The target is a bacterial glutaredoxin: MRTLEIELFTSPGCPRCARLRTLVDAYAARARSGVHVCVVDVVAELDRAVELGVRATPALVVDGRLVLTGTPTPARLRSLLDERLGRSRGKRE

The starting antibody Fv, numbered sequentially along each chain: VH: QVQLQQSGADLVRPGASVKLSCTASGFTFADAFMHWVKQRPEQGLEWIGRIDVEDGRTKYAPKFQDKATLTADTSSNTAYLQLSSLTSEDTAVYYCGRIGRDGSWGQGTTLTVSS VL: DIVMTQSQKLMSTSVGDRVSITCKASQIANEFLAWYQQKPGQSPKPLIYLISKRDTGVPDRFTGSGSGTDFTLTINNVQSDDLADYFCLQLDPRLSTFGAGTKLELK

Structure prediction before any mutation:
Amino acid sequence: MRTLEIELFTSPGCPRCARLRTLVDAYAARARSGVHVCVVDVVAELDRAVELGVRATPALVVDGRLVLTGTPTPARLRSLLDERLGRSRGKRE
Amino acid sequence: QVQLQQSGADLVRPGASVKLSCTASGFTFADAFMHWVKQRPEQGLEWIGRIDVEDGRTKYAPKFQDKATLTADTSSNTAYLQLSSLTSEDTAVYYCGRIGRDGSWGQGTTLTVSS
Amino acid sequence: DIVMTQSQKLMSTSVGDRVSITCKASQIANEFLAWYQQKPGQSPKPLIYLISKRDTGVPDRFTGSGSGTDFTLTINNVQSDDLADYFCLQLDPRLSTFGAGTKLELK
Repeated sequence: MRTLEIELFTSPGCPRCARLRTLVDAYAARARSGVHVCVVDVVAELDRAVELGVRATPALVVDGRLVLTGTPTPARLRSLLDERLGRSRGKRE
Repeated sequence: QVQLQQSGADLVRPGASVKLSCTASGFTFADAFMHWVKQRPEQGLEWIGRIDVEDGRTKYAPKFQDKATLTADTSSNTAYLQLSSLTSEDTAVYYCGRIGRDGSWGQGTTLTVSS
Repeated sequence: DIVMTQSQKLMSTSVGDRVSITCKASQIANEFLAWYQQKPGQSPKPLIYLISKRDTGVPDRFTGSGSGTDFTLTINNVQSDDLADYFCLQLDPRLSTFGAGTKLELK
């Protein structure tokens, strides 16, 4: 079974990145299984961030595609990730 | 220590092709993006394009789409810039480099196209 | 495509001065804006990445700022070693673009 791969693109000294990190970690903790979160330093992955269309940090990339930038409400984040978690399980299983 | 060693100066005829090299050390070349930049005498910097060494995918500025070909050889840790149909407008210094992280650039290769 | 404009081609200054070099994007730019220094006969040297982050070994008298379309490299307490050409660079998924450069020289 493949997992939903969440990459959180951050930059050094980014308060909004810390807030989104908190929301994503809370989502991952509530997911029963099939969610993996990786924090990506945009400086270390600059060319890849540019290729993915990241324009600012924080940014959320899910299964290799840019989903959002900035810090959404908890409800919006949950809605976006729930939708993708459902697609990922149905499509990859 | 990151190091990018570029091939030596070259003098070529109009209409010919040339292949410039950039040999890397001090980082994992196979995972790198390698960028190429042109600088004509007393002019600014022009981005030519870049290659994703991992899979060979390239992107070019429109101006260089029909002029430049970027390749890489992981067995020798070497990136290449091939320039075709040379004219006097191709006389320049050519740099290879990594943008952002490390920020390392080669010493440049001077290409002279003699009419 | 984003065009990066450095309106000043040449700026004259004195040691000890504060100098601001500007770079303007033709449309709303991303955070992947960098500044490079180039001395005669040398390859470009990175100064600033992500608009305002100094690269390793860059003195704190170099500061980057800006947002939207307007970006500035500020050099406080200019030293003779700072006399060089300065270029901004905007990274973009399709076409990365340099400004035309600003030469900093002594009065």

All structures here are predictions, and every effect on binding is judged from them rather than measured.

## Mutant 1: VL 31

Q: VL Glu31, in CDR-L1, hydrogen-bonds to target Thr57, touches Ala56 and pairs backbone to backbone with Arg55. With lysine in its place, is affinity predicted to rise or fall against the starting design, our reference?

A: It falls sharply, and the reference stays. No reliable bound arrangement emerges. Lysine cannot accept hydrogen bonds as glutamate does, and its charge may repel target Arg55.

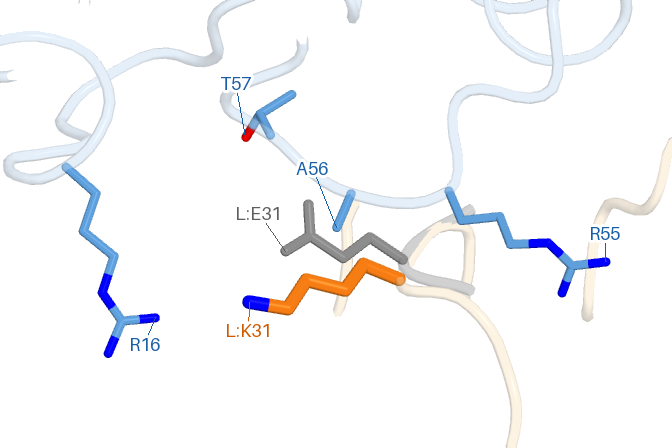
Lysine in place of VL Glu31 near target Arg55, Ala56 and Thr57, with the old side chain gray, the new one orange and target residues blue. Each close-up shows one of several predicted models, with close polar atoms joined by dashes; the description keeps to bonds found in a majority of the models.

## Mutant 2: VH 101, VL 29

Q: Evaluate leucine in place of VH Arg101 (CDR-H3), which touches target Ala44, with asparagine in place of VL Ala29, which grazes target Arg55. Better, worse or equivalent?

A: A far worse predicted binder, so it is dropped. Its placement is too uncertain to read contacts. Losing a positive charge near acidic target residues may hurt, but neither substitution is tested alone.

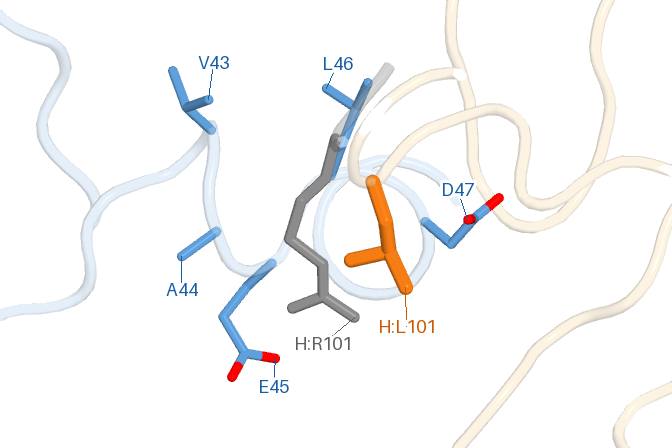
Leucine in place of VH Arg101, overlaid on the reference pose near target Val43, Ala44 and Asp47.

## Mutant 3: VL 93

Q: VL Pro93, in CDR-L3, rests against target Val50. Is predicted binding weaker or stronger with lysine there?

A: Stronger, and this becomes the reference. Lys93 lies against target Glu51. No salt bridge appears, but a flexible, positive side chain plausibly suits this acidic neighborhood.

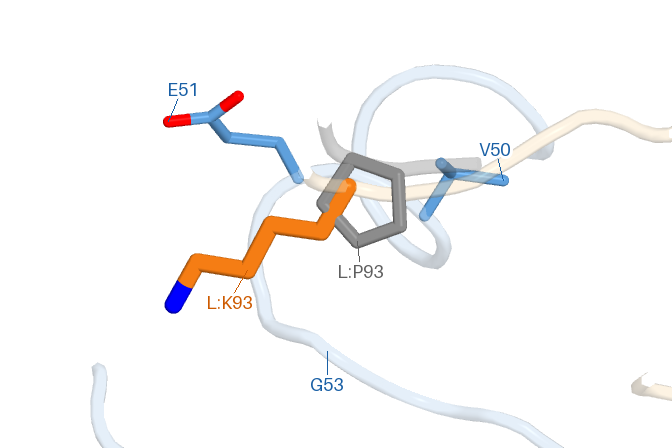
Lysine in place of VL Pro93, with target Val50, Glu51 and Gly53.

## Mutant 4: VH 33, VL 30

Q: VH Phe33 (CDR-H1) contacts target Asp47 and Arg48, while VL Asn30 contacts target Arg55. Does leucine in place of Phe33, with phenylalanine in place of Asn30, gain or lose predicted affinity?

A: It loses affinity and is set aside. Leu33 meets target Asp47 and Glu51, and Phe30 still meets Arg55. VL Lys93 reaches target Gly53, but VH Lys59 loses a salt bridge to target Glu51, and VL Ile28 its backbone hydrogen bond to target Arg55. Those polar losses may explain the decline.

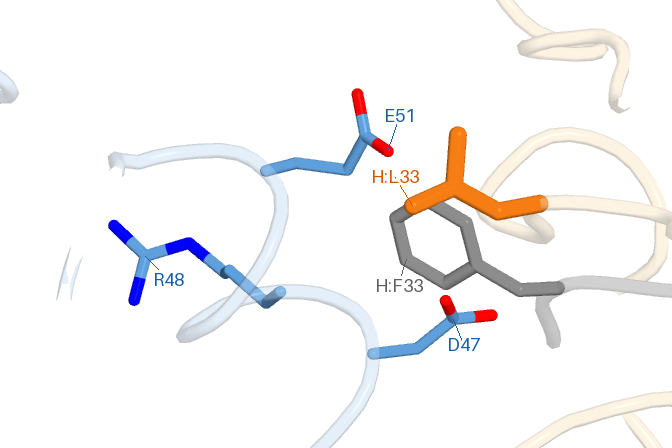
Leucine in place of VH Phe33, with target Asp47, Arg48 and Glu51.

## Mutant 5: VH 57, VL 30, 49 and 93

Q: Evaluate lysine in place of VH Arg57, alanine in place of VL Asn30, methionine in place of VL Tyr49 and leucine in place of VL Lys93. On the target, Arg57 brushes Glu51, Asn30 touches Arg55, Tyr49 touches Val43 and Lys93 touches Glu51. How does the mutant compare?

A: It is a worse predicted binder, and the reference holds. Ala30 and Leu93 keep the same partners, but Lys57 has no lasting contact and Met49 only skims target Leu46. Thinner packing and less positive charge near target Glu51 could both contribute.

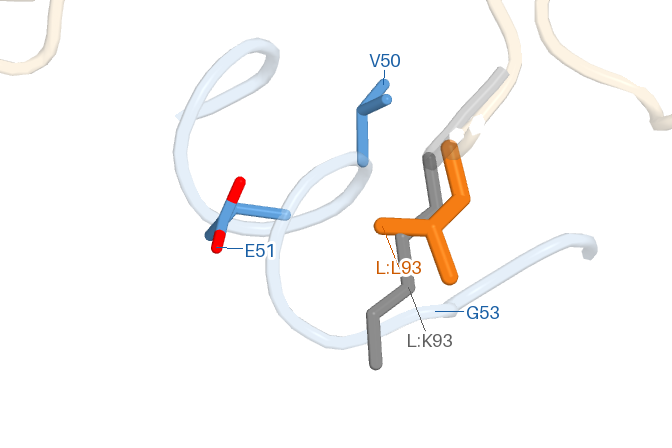
Leucine in place of VL Lys93, with target Val50, Glu51 and Gly53.

## Mutant 6: VL 31

Q: VL Glu31 hydrogen-bonds to the backbones of target Arg55 and Thr57 and touches Ala56. Weaker or stronger with arginine in its place?

A: Weaker in the prediction, so glutamate stays. Arg31 keeps the contacts with target Arg55 and Ala56 but loses the bond to Thr57, and VL Ile28 releases target Arg55. As with lysine, a positive hydrogen-bond donor seems a poor replacement for an acidic acceptor.

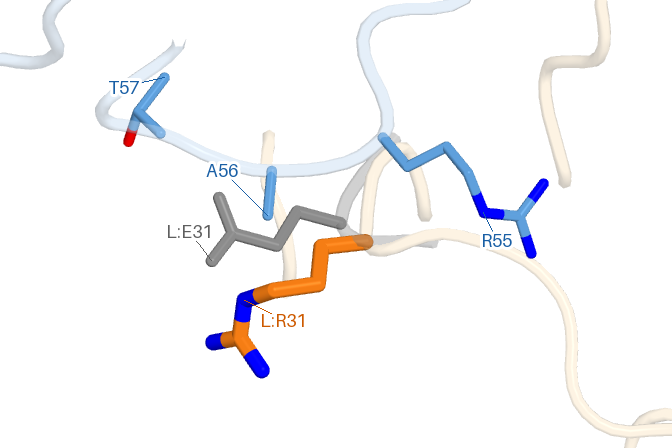
Arginine in place of VL Glu31, with target Arg55, Ala56 and Thr57.

## Mutant 7: VH 99

Q: VH Ile99, in CDR-H3, lightly touches target Leu46 and Asp47. Does leucine in its place gain or lose predicted affinity?

A: Neither, and the reference is unchanged. Leu99 makes the same faint contacts, as might be expected from an equally sized hydrophobic side chain.

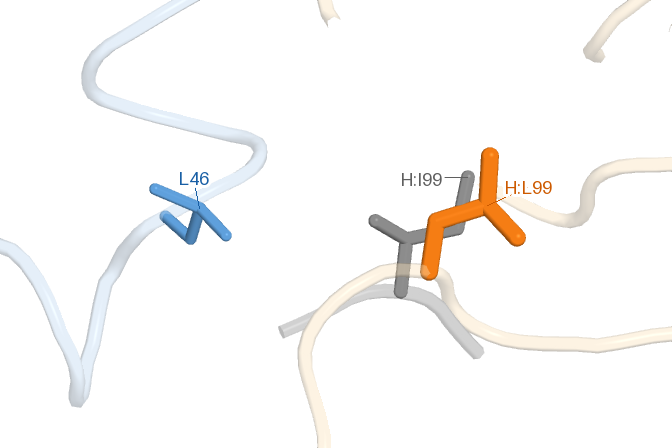
Leucine in place of VH Ile99, beside target Leu46.

## Mutant 8: VL 93

Q: Evaluate tyrosine in place of VL Lys93, which lies against target Glu51. Better, worse or equivalent?

A: A worse predicted binder, so lysine stays. Tyr93 also reaches target Glu51, which suggests that lysine's charge or flexibility matters more than contact alone.

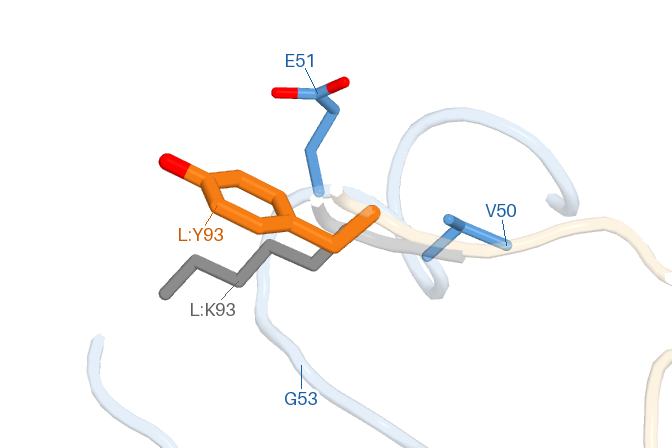
Tyrosine in place of VL Lys93, with target Val50, Glu51 and Gly53.

## Mutant 9: VH 101, VL 50

Q: In this reference, VH Arg101 forms a salt bridge with target Asp41 and touches Val43, while VL Leu50 (CDR-L2) covers target Val42 and Val43. Weaker or stronger with serine in place of Arg101 and glutamate in place of Leu50?

A: Much weaker by prediction, and it is discarded. No dependable complex emerges. Serine cannot form the salt bridge, and glutamate would put a charge against hydrophobic valines, so either could be responsible.

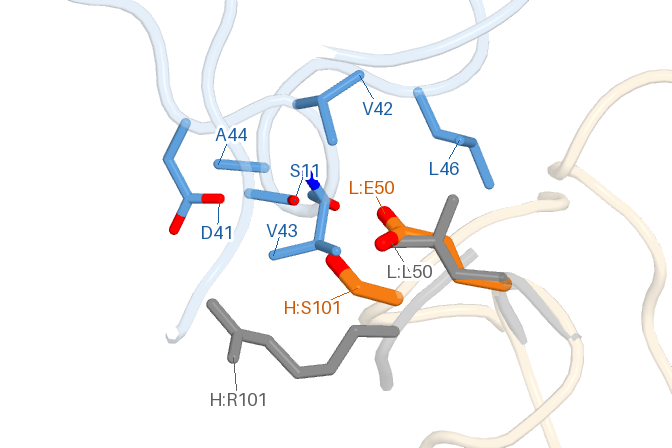
Glutamate in place of VL Leu50 and serine in place of VH Arg101, overlaid on the reference pose near target Asp41, Val42 and Val43.

## Mutant 10: VH 33, 50 and 99, VL 32

Q: This mutant has lysine in place of VH Phe33, asparagine in place of VH Arg50, tyrosine in place of VH Ile99 and valine in place of VL Phe32. On the target, Phe33 touches Asp47 and Arg48, Arg50 forms a salt bridge with Glu51, Ile99 grazes Leu46 and Asp47, and Phe32 spans Val42, Leu46, Val50, Val54 and Arg55. Does predicted affinity rise or fall?

A: It falls, and the reference stays. Lys33 bridges to target Glu51 and Tyr99 presses on Leu46 and Asp47, but Asn50 loses touch and Val32 reaches only target Val50. VL Ile28 and Glu31 also lose their backbone bonds to target Arg55. The new contacts probably cannot repay those losses.

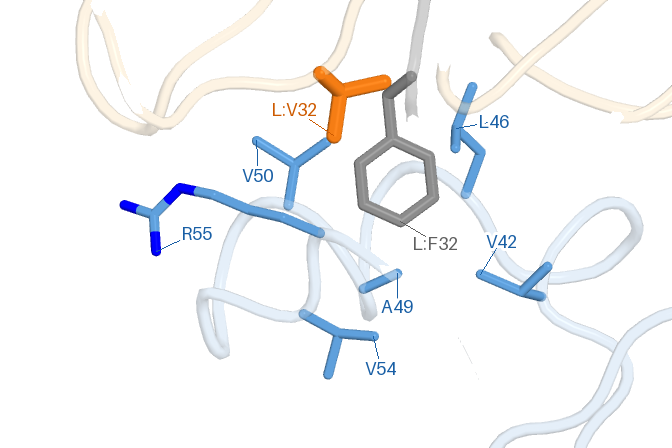
Valine in place of VL Phe32, with target Val42, Leu46, Val50, Val54 and Arg55.

## Mutant 11: VH 100

Q: Evaluate glutamate in place of VH Gly100, a CDR-H3 residue just within reach of target Leu46. Better, worse or equivalent?

A: A worse predicted binder, so glycine stays. VL Tyr49 gains contact with target Leu46, but Glu100 sits close to target Asp47. Charge repulsion is a likely cost, perhaps along with crowding.

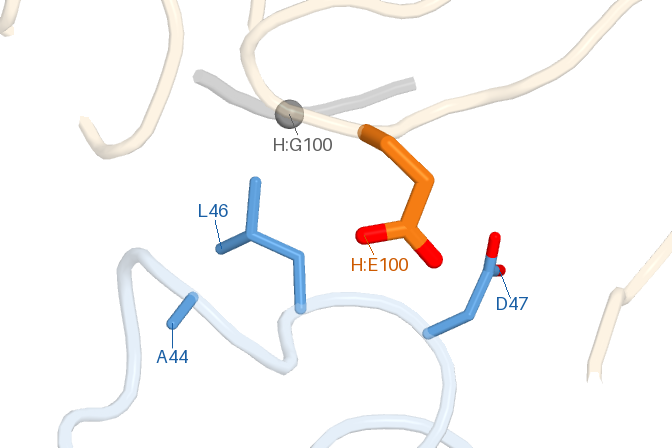
Glutamate in place of VH Gly100, with target Ala44, Leu46 and Asp47.

## Mutant 12: VH 99

Q: VH Ile99 still only grazes target Leu46 and Asp47. Weaker or stronger with valine in its place?

A: Stronger in the prediction, making this the new reference. Val99 keeps the same light contacts, and VL Leu50 loses its contact with target Val43. The contacts do not explain the gain.

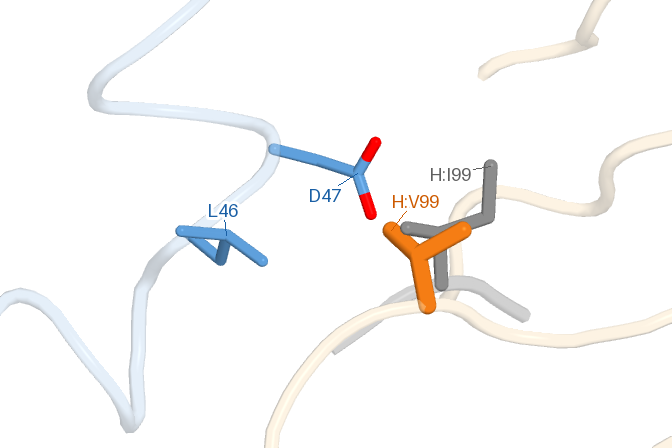
Valine in place of VH Ile99, with target Leu46 and Asp47.

## Mutant 13: VH 33 and 55

Q: VH Phe33 now touches target Asp47, while VH Asp55 (CDR-H2) has no lasting target contact. Does tyrosine in place of Phe33, with serine in place of Asp55, gain or lose predicted affinity?

A: It gains affinity, and both substitutions enter the reference. Tyr33 reaches target Glu51 as well as Asp47, and VH His35 settles against that aspartate. Some contacts vanish, including the salt bridge from VH Lys59 to target Glu51. The added hydroxyl and the removed negative charge could each suit this acidic surface, but their effects are not separated.

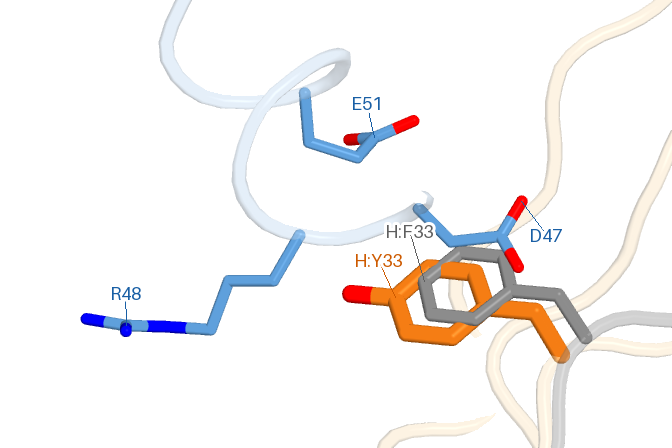
Tyrosine in place of VH Phe33, with target Asp47, Arg48 and Glu51.

## Mutant 14: VH 33 and 50, VL 32 and 93

Q: Evaluate methionine in place of VH Tyr33, tyrosine in place of VH Arg50, tyrosine in place of VL Phe32 and leucine in place of VL Lys93. The old residues at 33, 50 and 93 all meet target Glu51, Arg50 through a salt bridge, and Phe32 covers the target's hydrophobic patch around Leu46 and Val50. How does it compare?

A: It is a far worse predicted binder and is dropped. No trustworthy placement is found. Stripping positive partners from target Glu51 may hurt, as may adding a hydroxyl to the hydrophobic patch.

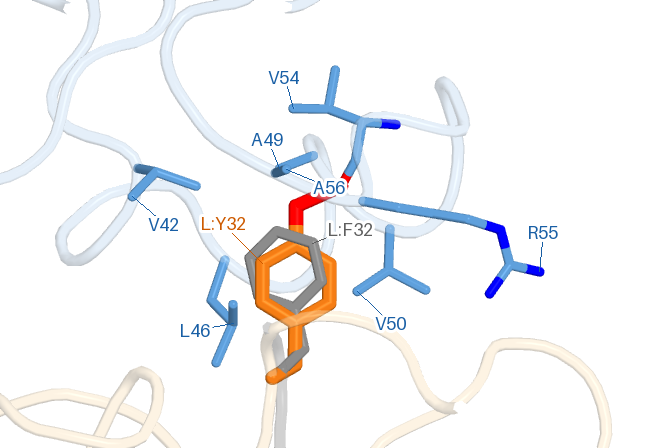
Tyrosine in place of VL Phe32, with target Val42, Leu46, Val50, Val54 and Arg55.

## Mutant 15: VH 99 and 101, VL 53 and 95

Q: Here leucine is in place of VH Val99, lysine in place of VH Arg101, asparagine in place of VL Lys53 and alanine in place of VL Leu95. On the target, Val99 brushes Leu46 and Asp47, Arg101 touches Val43, Lys53 skims Pro12, and Leu95 has no steady partner. Weaker or stronger?

A: Stronger by prediction, and all four carry into the reference. Lys101 keeps the positive charge and the contact with target Val43, Leu99 grazes target Leu46, and Asn53 and Ala95 make no stable contact. VH His35 loses its packing against target Asp47. Nothing here accounts for the gain or singles out one substitution.

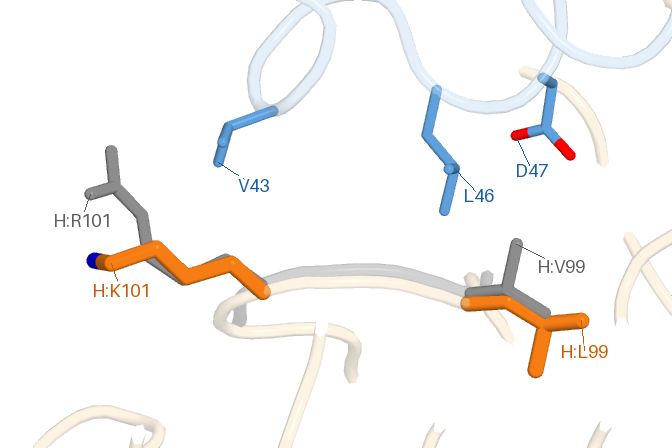
Lysine in place of VH Arg101 and leucine in place of VH Val99, with target Val43, Leu46 and Asp47.

## Mutant 16: VH 100

Q: VH Gly100 lightly touches target Leu46. Does tyrosine in its place gain or lose predicted affinity?

A: It loses affinity, so glycine stays. Tyr100 lies against target Leu46 and Asp47, but VL Leu91 loses target Val50. Since glutamate also fared worse, this position may need glycine's small size or backbone freedom.

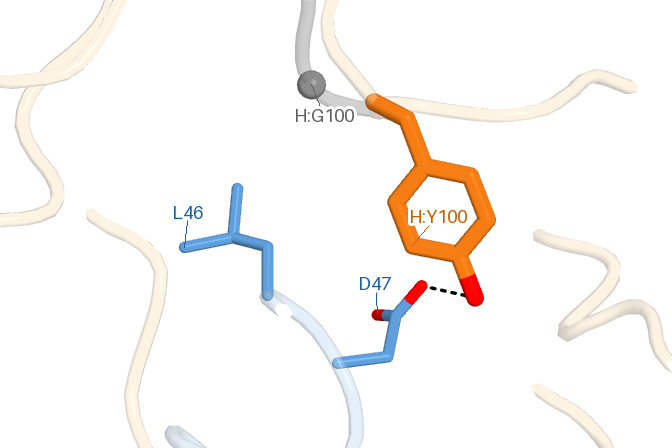
Tyrosine in place of VH Gly100, with target Leu46 and Asp47.

## Mutant 17: VH 33, VL 30, 49 and 92

Q: Evaluate isoleucine in place of VH Tyr33, aspartate in place of VL Asn30, arginine in place of VL Tyr49 and methionine in place of VL Asp92. On the target, Tyr33 touches Asp47 and hydrogen-bonds to Glu51, Asn30 touches Arg55, Tyr49 touches Val43, and Asp92 grazes Val50 and Arg55. Better, worse or equivalent?

A: A far worse predicted binder, and the reference holds. Asp30 gains a salt bridge to target Arg55, but VL Ile28 loses its backbone bond there. Ile33 cannot hydrogen-bond to target Glu51, Arg49 shifts to target Leu46, and Met92 only skims target Val50. Lost hydrogen bonds and a charge beside hydrophobic surface may outweigh the new bridge.

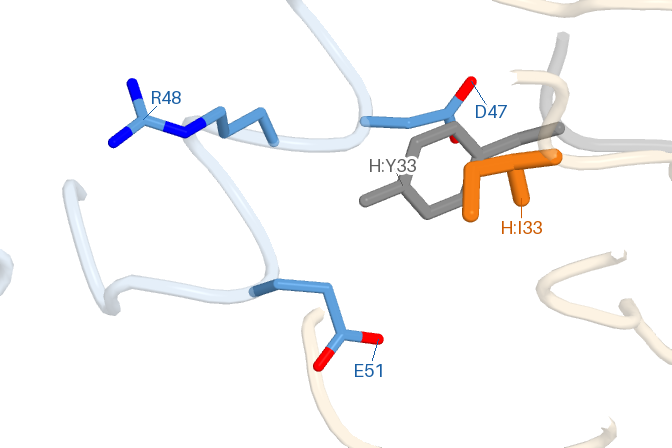
Isoleucine in place of VH Tyr33, with target Asp47, Arg48 and Glu51.

## Mutant 18: VL 29, 30, 32 and 91

Q: In VL, aspartates are in place of Ala29 and Asn30, both beside target Arg55. Tryptophan is in place of Phe32 and tyrosine in place of Leu91, whose contacts both include target Leu46 and Val50. Weaker or stronger?

A: Much weaker in the prediction, so the reference stays. Yet Asp29 forms a salt bridge with target Arg55, Trp32 adds target Ala49 and a hydrogen bond to the Val54 backbone, and Asp30 and Tyr91 keep their partners. These contacts do not explain the drop, though the larger rings may crowd the patch.

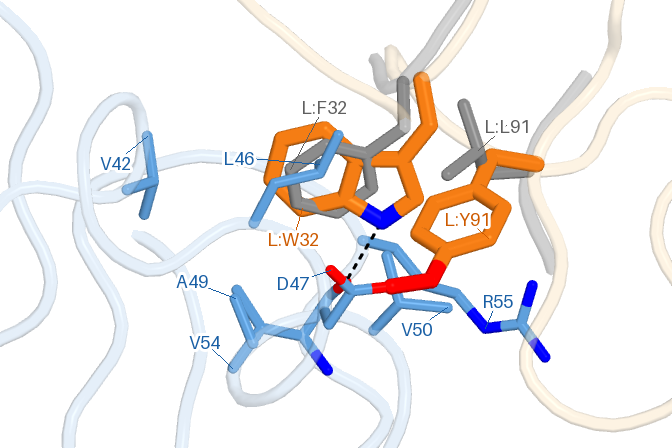
Tryptophan in place of VL Phe32 and tyrosine in place of VL Leu91, with target Val42, Leu46, Ala49, Val50, Val54 and Arg55.

## The resulting design

Mutant 15 is the best overall, with a confidently modelled interface and far better predicted binding than the start. It carries VH Tyr33, Ser55, Leu99 and Lys101, and VL Asn53, Lys93 and Ala95.

Its sequence: VH: QVQLQQSGADLVRPGASVKLSCTASGFTFADAYMHWVKQRPEQGLEWIGRIDVESGRTKYAPKFQDKATLTADTSSNTAYLQLSSLTSEDTAVYYCGRLGKDGSWGQGTTLTVSS VL: DIVMTQSQKLMSTSVGDRVSITCKASQIANEFLAWYQQKPGQSPKPLIYLISNRDTGVPDRFTGSGSGTDFTLTINNVQSDDLADYFCLQLDKRASTFGAGTKLELK

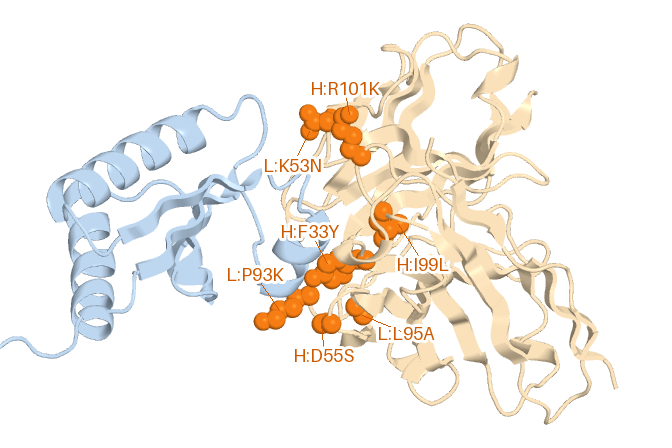
The whole final complex, with the target pale blue, the binder pale orange and side chains that differ from the start as orange spheres.

## What this target wants

The predictions favor positive and hydrogen-bonding side chains facing target Asp47 and Glu51. VH Arg50 and Arg57 form salt bridges with Glu51, VH Tyr33 hydrogen-bonds to it, and VH His35 hydrogen-bonds to Asp47. Nearby, lysine is preferred to proline or tyrosine at VL 93, although it ends up against target Gly53.

The hydrophobic patch of target Val42, Val43, Leu46, Val50 and Val54 is covered by VL Phe32, Tyr49, Leu50 and Leu91, with a long, positive side chain at VH 101 beside it. Every mutant altering those VL residues or removing that charge fares worse, though always with other substitutions present. VH 99 tolerates valine, isoleucine or leucine.

Along target Arg55 to Thr57, the predictions favor glutamate at VL 31 and intact backbone hydrogen bonds from VL Ile28 and Glu31. They disfavor a positive charge at VL 31 and an acidic or bulky replacement for VH Gly100. Extra contacts alone are no assurance of better predicted binding.